Target, bacterial translation initiation factor IF-1: MAKEEPITVQAVVKEALPNAMFRVELENGHQILAHISGKMRMNYIRITPGDTITVEMSPYDLTRCRIVFRGEPRRKPGDPAGGGRPRPRRR

Starting nanobody, numbered sequentially along its chain: EVQLVESGGGLVQPGRSLTLSCAASGSTLSNAPVGWYRQAPGKQRELVAMIIGDYGLYVDSVKGRFTISRDNAKNSIYLQMNSLRPEDTALYYCARRKSSESPEIYWGQGTQVTVSS

In silico complex, binder last:
């Protein structure tokens, strides 16, 4: 069975919009409209401005994408600790 | 009213490179999102790369091998394809939305890329 390979990219949430839509910003400053995936809605995942998120680009509408994960995509165990692993602040 | 013309395809051996061009007329591509798609015989057309502003995005199977770029002075988008494989054989299209207010996509006629020994 041929695999569908989505284009995914990290973005930062700039603004929450009605109906679980968001304006998100790519690394180069370009903004696109994003909607939260149904799975994330069903699990009550909150998305707020400033969050780093992973989006899948729409192959049908190059100006829209779907938020599929909050945070950076998980790397395999063993990734360098300084490569983007968030750490809680120590008190 | 936008017309897109792909060029640069051809027959090449595995491991070689090709540069595809997508020239637009009728309106500027400046900063508009543009996608490169491919369709192998008997398969659905699939997105392989897109450019948003000057930021290129790729499917995993072509990352590190393909590079998309924009030349606003020539109103053109390029796809540099390196380390070509037989699996990259397809008719390659560029595409963009008709306008910011329309969901309709303009497609070019395509340029054939054939990678074989």
């Amino acid at each position: 069975m041929a695999k569908e390979e989505p284009i995914t990219v990290q973005a930062v949430v700039k603004e929450a919009l009605p109906n679980a839509m968001f304006r998100v910003e790519l690394e180069n400053g370009h903004q696109i409209l994003a909607h939260i995936s149904g799975k994330m809605r069903m699990n009550y995942i909150r998305i707020t401005p400033g969050d780093t998120i992973t989006v899948e680009m729409s192959p049908y509408d190059l100006t829209r994408c779907r938020i599929v994960f909050r945070g950076e995509p998980r790397r395999k165990p063993g990734d360098p600790a300084g490569g983007g692993r968030p750490r809680p602040r120590r008190r | 009213e936008v017309q897109l013309v792909e060029s640069g395809g051809g027959l090449v051996q595995p491991g070689r490179s090709l540069t595809l061009s997508c020239a637009a007329s009728g309106s500027t591509l400046s900063n508009a999102p543009v996608g490169w798609y491919r369709q192998a015989p008997g398969k659905q057309r699939e997105l392989v790369a897109m450019i948003i502003g000057d930021y290129g995005l790729y499917v995993d199977s072509v990352k590190g091998r393909f590079t998309i770029s924009r030349d606003n002075a020539k109103n053109s988008i390029y796809l540099q394809m390196n380390s070509l494989r037989p699996e990259d054989t397809a008719l390659y299209y560029c595409a963009r939305r008709k306008s910011s207010e329309s969901p309709e996509i303009y497609w070019g006629q395509g340029t054939q890329v054939t990678v074989s020994s």

All structures and effects on binding described here are computed predictions, not measurements.

## Mutant 1

Q: The binder's Tyr55 lies against target Val9, Leu26, Glu27 and Asn28, hydrogen-bonding to Glu27. True or false: tryptophan in place of Tyr55 weakens predicted binding.

A: False; predicted binding is roughly equal, and the starting design remains the incumbent, the best so far. The mutant cannot be placed reliably on the target, so contacts offer no explanation.

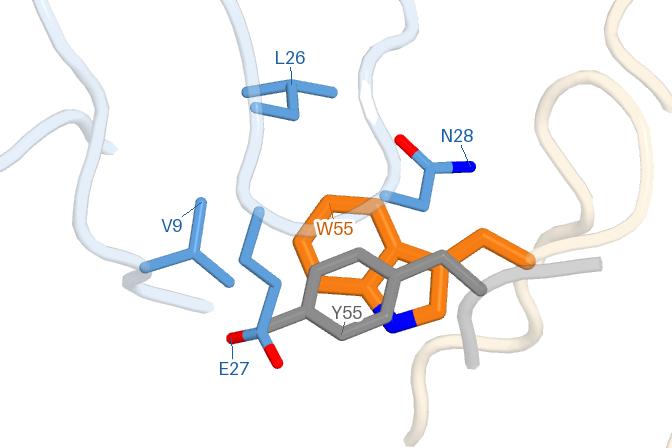
Tryptophan (orange) in place of Tyr55 (gray), with target Val9, Leu26, Glu27 and Asn28 (blue). Dashes in these pictures mark polar contacts in a single prediction; only those that persist from model to model count as bonds in the text.

## Mutant 2

Q: Arg96, in the binder's CDR3 loop, only grazes target Leu62. Could isoleucine in place of Arg96 cost some predicted grip?

A: No, the modelled grip tightens, and this mutant becomes the incumbent. Ile96 makes no consistent target contact, so the benefit may be indirect.

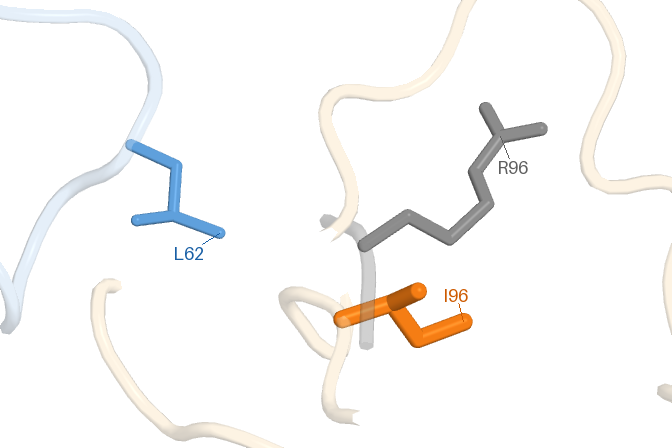
Isoleucine in place of Arg96, with target Leu62.

## Mutant 3

Q: Pro33, in the binder's CDR1, rests on target Leu62. Would serine in place of Pro33 hurt predicted binding?

A: Yes, it is expected to weaken greatly, and no dependable binding arrangement emerges. Small, polar serine may sacrifice both proline's nonpolar contact and its stiffening of the loop.

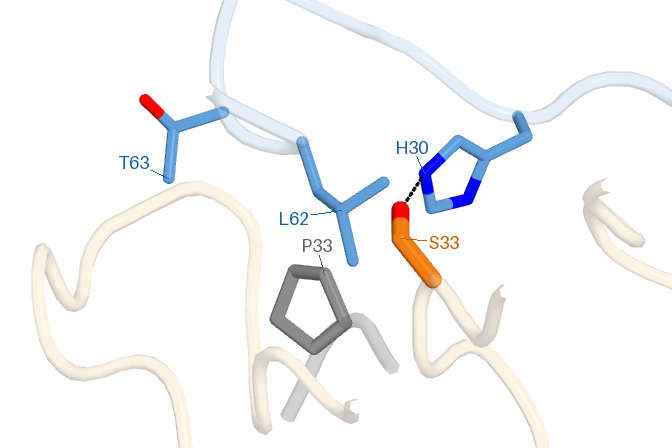
Serine in place of Pro33, with target His30, Leu62 and Thr63.

## Mutant 4

Q: The binder's Pro33 meets target Leu62, while Met50 in CDR2 meets Ile7, Met57 and Leu62. True or false: methionine in place of Pro33, with isoleucine in place of Met50, lowers predicted affinity.

A: True, the mutant is predicted to bind less tightly, and its placement is uncertain. Both replacements are nonpolar, suggesting that shape matters too, though neither can be blamed alone.

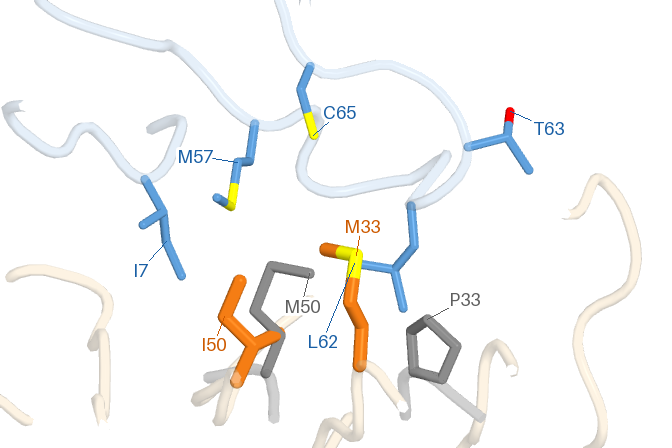
Methionine in place of Pro33 and isoleucine in place of Met50, with target Ile7, Met57 and Leu62.

## Mutant 5

Q: The incumbent's Tyr55 (CDR2) contacts target Leu26 and Asn28, and its Ile105 (CDR3) skims Pro59 and Tyr60. Could leucine in place of Tyr55, with phenylalanine in place of Ile105, loosen the modelled grip?

A: No, the predicted grip tightens greatly, and both replacements are carried forward. Leu55 fits against target Leu26, Glu27 and Asn28, and Phe105 against Tyr60 and Leu62, although binder Arg97 stops resting on target Thr63. The ring's longer reach and leucine's compact fit may both contribute.

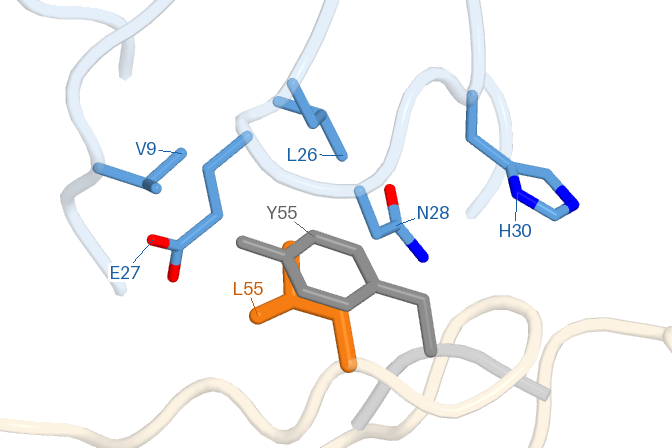
Leucine in place of Tyr55, with target Leu26, Glu27 and Asn28.

## Mutant 6

Q: The binder's Ile52 (CDR2) touches target Leu26 and His30 and makes a backbone hydrogen bond with Asn28; its Phe105 touches Tyr60 and Leu62. Would serine in place of Ile52, with leucine in place of Phe105, hurt predicted binding?

A: Yes, computed binding weakens. Ser52 keeps the backbone bond and adds a hydrogen bond to target His30, but Leu105 merely brushes Pro59. Lost nonpolar contact probably outweighs the gains, which include binder Arg97 and Pro103 reaching target Thr63 and Asp61, respectively.

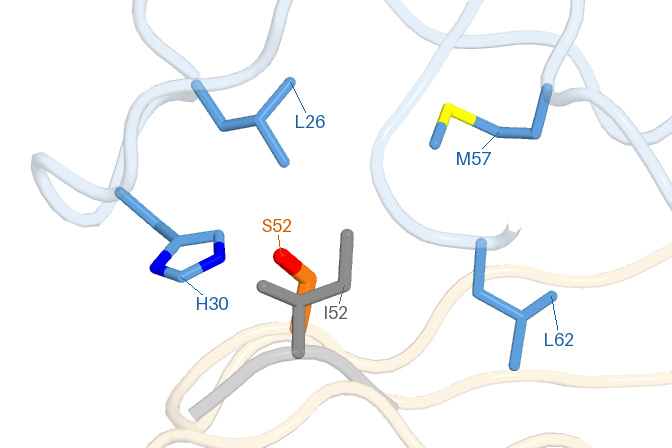
Serine in place of Ile52, with target Leu26, His30, Met57 and Leu62.

## Mutant 7

Q: In the binder's CDR2, Leu55 covers target Leu26, Glu27 and Asn28, and Leu57 covers Ile7, Val9 and Met57. True or false: serine in place of Leu55, with isoleucine in place of Leu57, lowers predicted affinity.

A: True, predicted affinity falls sharply, with no trustworthy model of the complex. Serine offers less nonpolar surface and isoleucine branches nearer the backbone; either could spoil the fit.

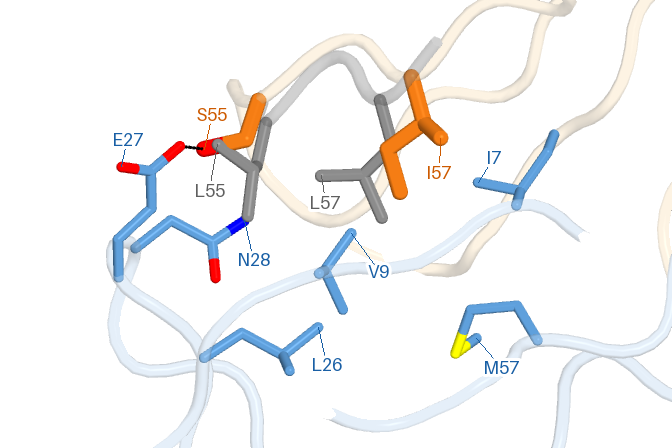
Serine in place of Leu55 and isoleucine in place of Leu57, with target Ile7, Val9, Leu26 and Asn28.

## Mutant 8

Q: The binder's Leu55 lies along target Leu26 to Asn28, and its Val59 (CDR2) against Glu5 and Ile7. Could histidine in place of Leu55, with tryptophan in place of Val59, cost predicted grip?

A: Yes, the modelled grip loosens greatly. The new contacts are uncertain, but histidine's polarity or tryptophan's bulk might be responsible.

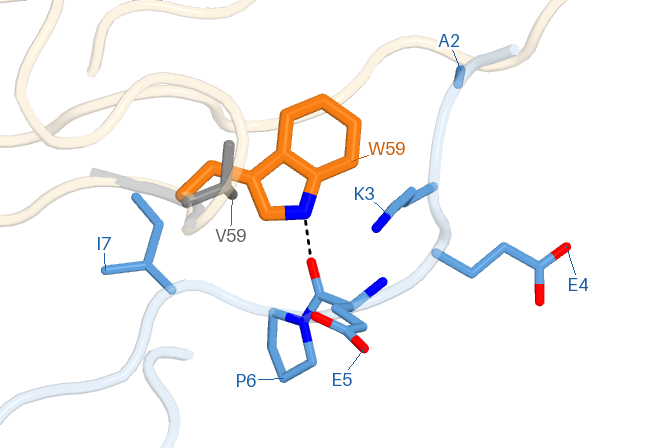
Tryptophan in place of Val59, with target Glu4, Glu5, Pro6 and Ile7.

## Mutant 9

Q: Again, binder Leu55 meets target Leu26 to Asn28, and binder Val59 meets Glu5 and Ile7. Would serine in place of Leu55, with aspartate in place of Val59, hurt predicted binding?

A: Yes, it is expected to weaken severely, and the binder finds no convincing position. Both replacements remove nonpolar surface, and aspartate may also repel target Glu5.

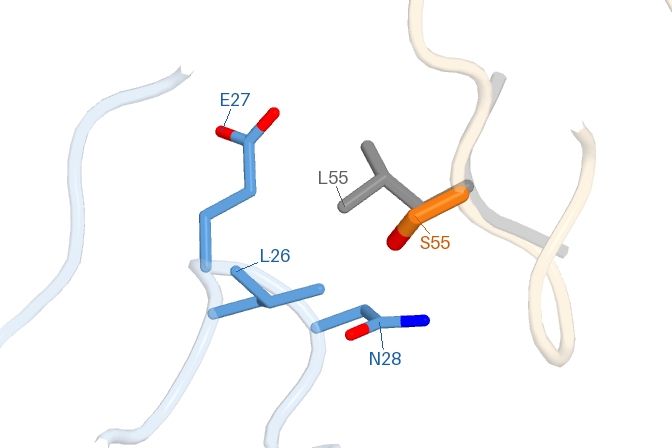
Serine in place of Leu55, overlaid on the earlier design's pose, with target Leu26, Glu27 and Asn28.

## Mutant 10

Q: The binder's Gly53 and Asp54, in CDR2, hardly reach target Asn28. True or false: tyrosine in place of Gly53, with serine in place of Asp54, weakens predicted binding.

A: True, modelled binding is weaker. Tyr53 gains contact with target His30, while Ser54 still grazes Asn28. These contacts do not explain the decline; perhaps the loop needs glycine's flexibility.

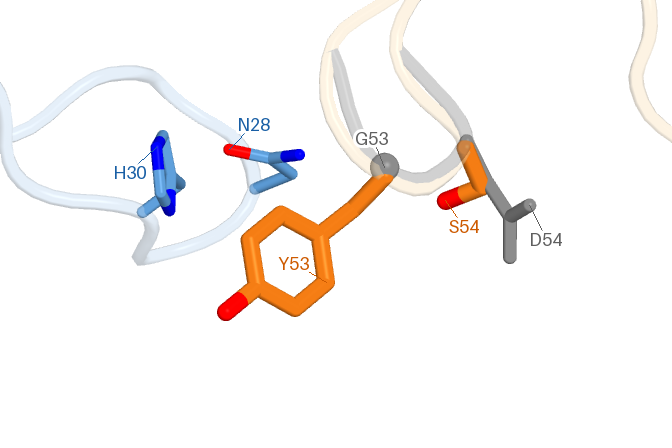
Tyrosine in place of Gly53 and serine in place of Asp54, with target Asn28 and His30.

## Mutant 11

Q: In the binder's CDR3, Arg97 lies against target Asp61 in a salt bridge, while Ser100 has no regular target partner. Could glutamine in place of Arg97, with aspartate in place of Ser100, cost predicted grip?

A: No, the computed grip tightens, making this the incumbent. Gln97 stays against target Asp61 and hydrogen-bonds to both it and the Leu62 backbone. Binder Asp100 meets target Thr63, and binder Pro103 meets Asp61. Together, these contacts plausibly more than repay the lost salt bridge.

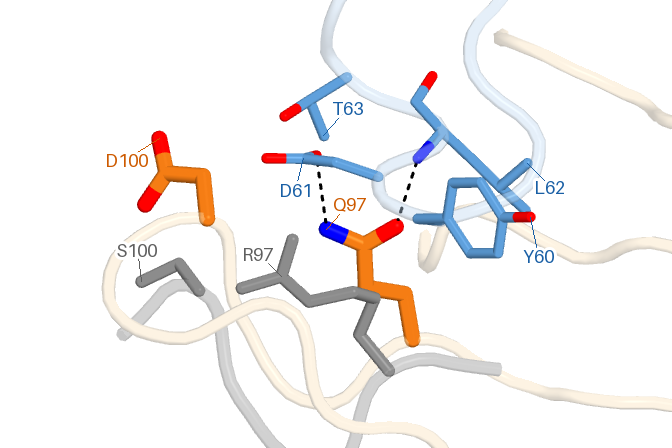
Glutamine in place of Arg97 and aspartate in place of Ser100, with target Asp61, Leu62 and Thr63.

## Mutant 12

Q: The binder's Tyr58, in CDR2, only brushes target Ile7. Would tryptophan in place of Tyr58 hurt the predicted grip?

A: Yes, binding is predicted to weaken. Trp58 touches Ile7 just as lightly, so the contacts leave this result unexplained.

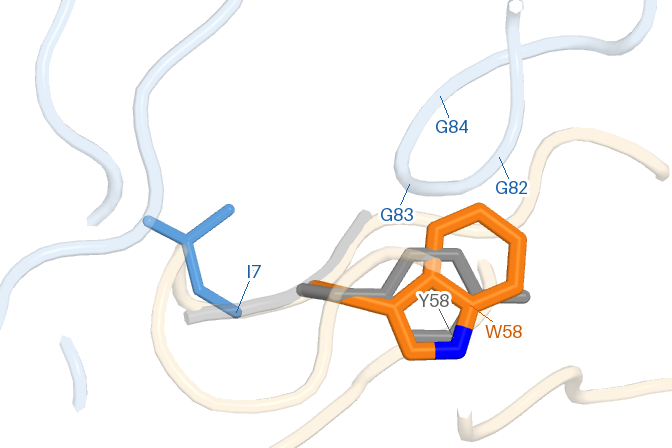
Tryptophan in place of Tyr58, the old binder overlaid on the new pose, with target Ile7 and Gly82 to Gly84.

## Mutant 13

Q: The binder's Leu57 contacts target Ile7, Val9 and Met57, and its Phe105 contacts Tyr60 and Leu62. True or false: valine in place of both Leu57 and Phe105 lowers predicted affinity.

A: True, predicted affinity drops steeply. Val57 loses target Met57, Val105 only skims Tyr60, and binder Pro103 leaves Asp61, although binder Ile52 picks up Leu26 and Met57. Valine is probably too short at one or both positions.

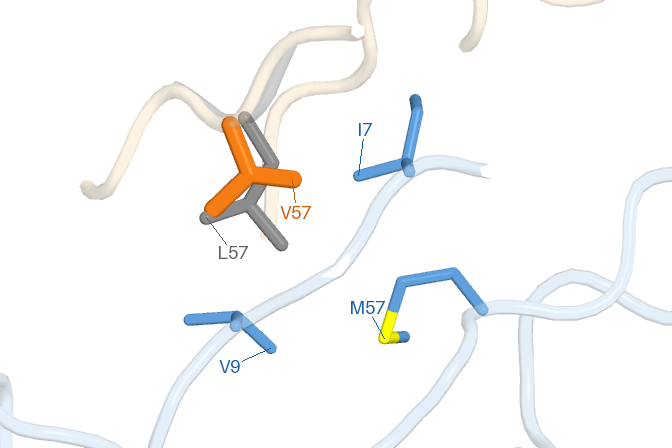
Valine in place of Leu57, with target Ile7, Val9 and Met57.

## Mutant 14

Q: The binder's Tyr58 makes glancing contact with target Ile7. Could phenylalanine in place of Tyr58 cost predicted grip?

A: No, the modelled grip stays about the same, and the incumbent stands. Phe58 also grazes Ile7, suggesting that the hydroxyl adds little.

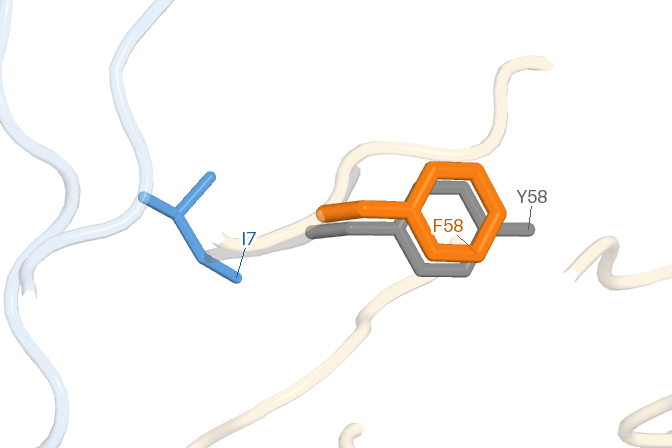
Phenylalanine in place of Tyr58, with target Ile7.

## Mutant 15

Q: Would alanine in place of the binder's Tyr58, removing the ring from a residue that skims target Ile7, hurt predicted binding?

A: No, binding is expected to hold roughly steady, and the incumbent stays. Ala58 remains at the fringe of Ile7, while binder Leu57 loses target Met57. The ring appears dispensable.

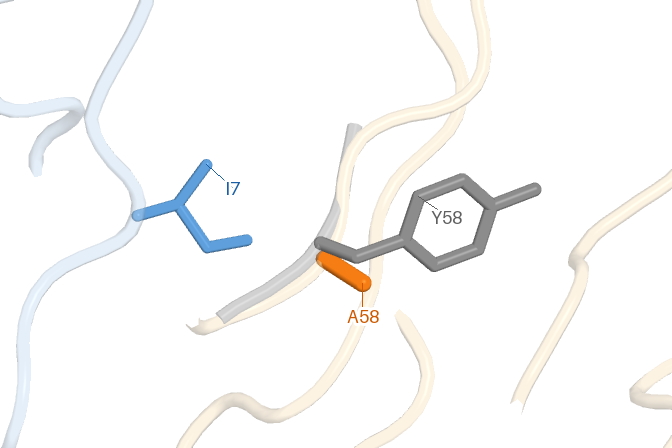
Alanine in place of Tyr58, with target Ile7.

## Mutant 16

Q: The binder's Val34 (CDR1) scarcely reaches target Leu62, while its Leu55 rests on Leu26 to Asn28. True or false: tryptophan in place of Val34, with arginine in place of Leu55, weakens predicted binding.

A: True, computed binding is far weaker, with no reliable placement. Tryptophan might distort CDR1, or charged arginine might fit poorly beside target Leu26.

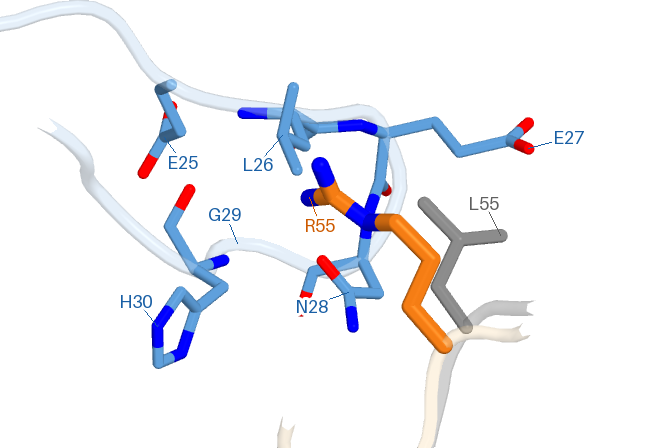
Arginine in place of Leu55, overlaid on the earlier design's pose, with target Glu25 to His30.

## Mutant 17

Q: The binder's Met50 sits against target Ile7, Met57 and Leu62, and its Gly53 brushes Asn28 and His30. Could tryptophan in place of Met50, with tyrosine in place of Gly53, cost predicted grip?

A: Yes, the modelled grip loosens. Trp50 trades target Ile7 for Leu26 and hydrogen-bonds to the Leu62 backbone, Tyr53 meets His30, and binder Pro103 loses Asp61. Both mutants carrying Tyr53 fare worse, which casts suspicion on it without isolating it.

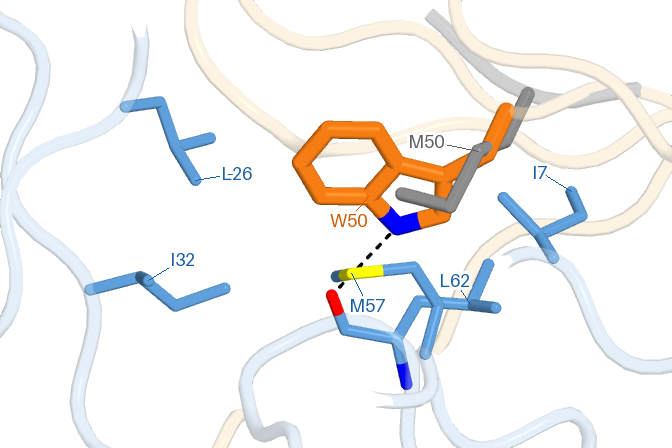
Tryptophan in place of Met50, with target Ile7, Leu26, Met57 and Leu62.

## Mutant 18

Q: The incumbent's Ile52 touches target His30 and makes a backbone hydrogen bond with Asn28; its Tyr58 grazes Ile7. Would tyrosine in place of Ile52, with glutamate in place of Tyr58, hurt predicted binding?

A: No, predicted binding holds about steady, and neither replacement is kept. Glu58 still grazes Ile7. Tyr52 retains isoleucine's contacts, adds target Leu26, Ile32, Met57 and Leu62, and hydrogen-bonds to the Leu62 backbone. However, binder Leu47, Met50 and Leu57 lose target Ile7, Leu62 and Met57, respectively, which may cancel the gain.

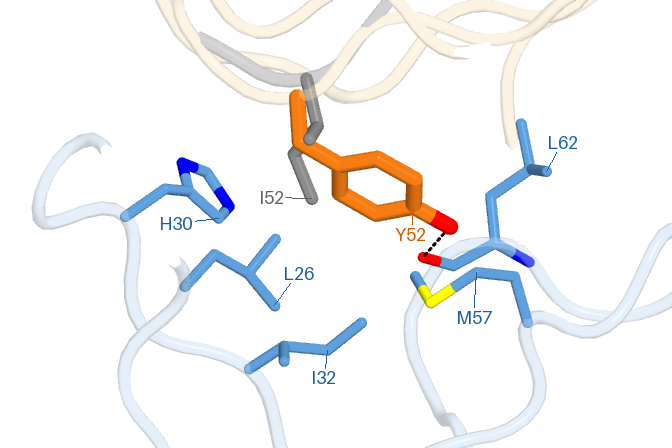
Tyrosine in place of Ile52, with target Leu26, His30, Ile32, Met57 and Leu62.

## The overall best

Mutant 11 is predicted to bind far better than the start, though confidence in its interface is only moderate. It carries Leu55, Ile96, Gln97, Asp100 and Phe105.

Its sequence: EVQLVESGGGLVQPGRSLTLSCAASGSTLSNAPVGWYRQAPGKQRELVAMIIGDLGLYVDSVKGRFTISRDNAKNSIYLQMNSLRPEDTALYYCAIQKSDESPEFYWGQGTQVTVSS

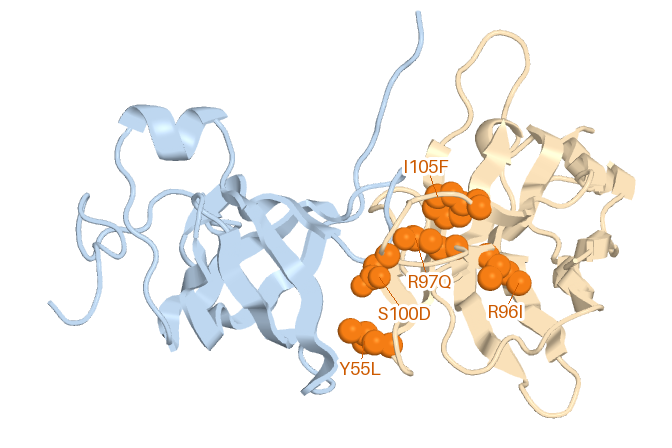
The final complex, with the target pale blue, the binder pale orange and side chains that differ from the start as orange spheres.

## What this target wants

The predictions favor a well-fitted nonpolar surface, with binder Pro33, Leu47, Met50, Leu57 and Val59 covering target Ile7, Val9, Met57 and Leu62. They also favor leucine at binder position 55, beside target Leu26, together with phenylalanine at 105, against Tyr60 and Leu62. Position 52 appears to suit a substantial side chain, such as isoleucine or tyrosine.

Around target Asp61 to Thr63, the favored binder pairing is hydrogen-bonding Gln97 with Asp100, and isoleucine is preferred to arginine at 96. Framework Tyr37 and Ser61 supply modelled hydrogen bonds to the target's Pro59 backbone and Glu5, though no mutant tests them. Binder position 58 tolerates several side chains.

The predictions argue directly against serine at binder position 33 and tryptophan at 58. Paired replacements suggest, less certainly, avoiding serine, histidine or arginine at 55, valine or isoleucine at 57, tryptophan or aspartate at 59, isoleucine or tryptophan at 50, serine at 52, tyrosine at 53 and smaller side chains at 105.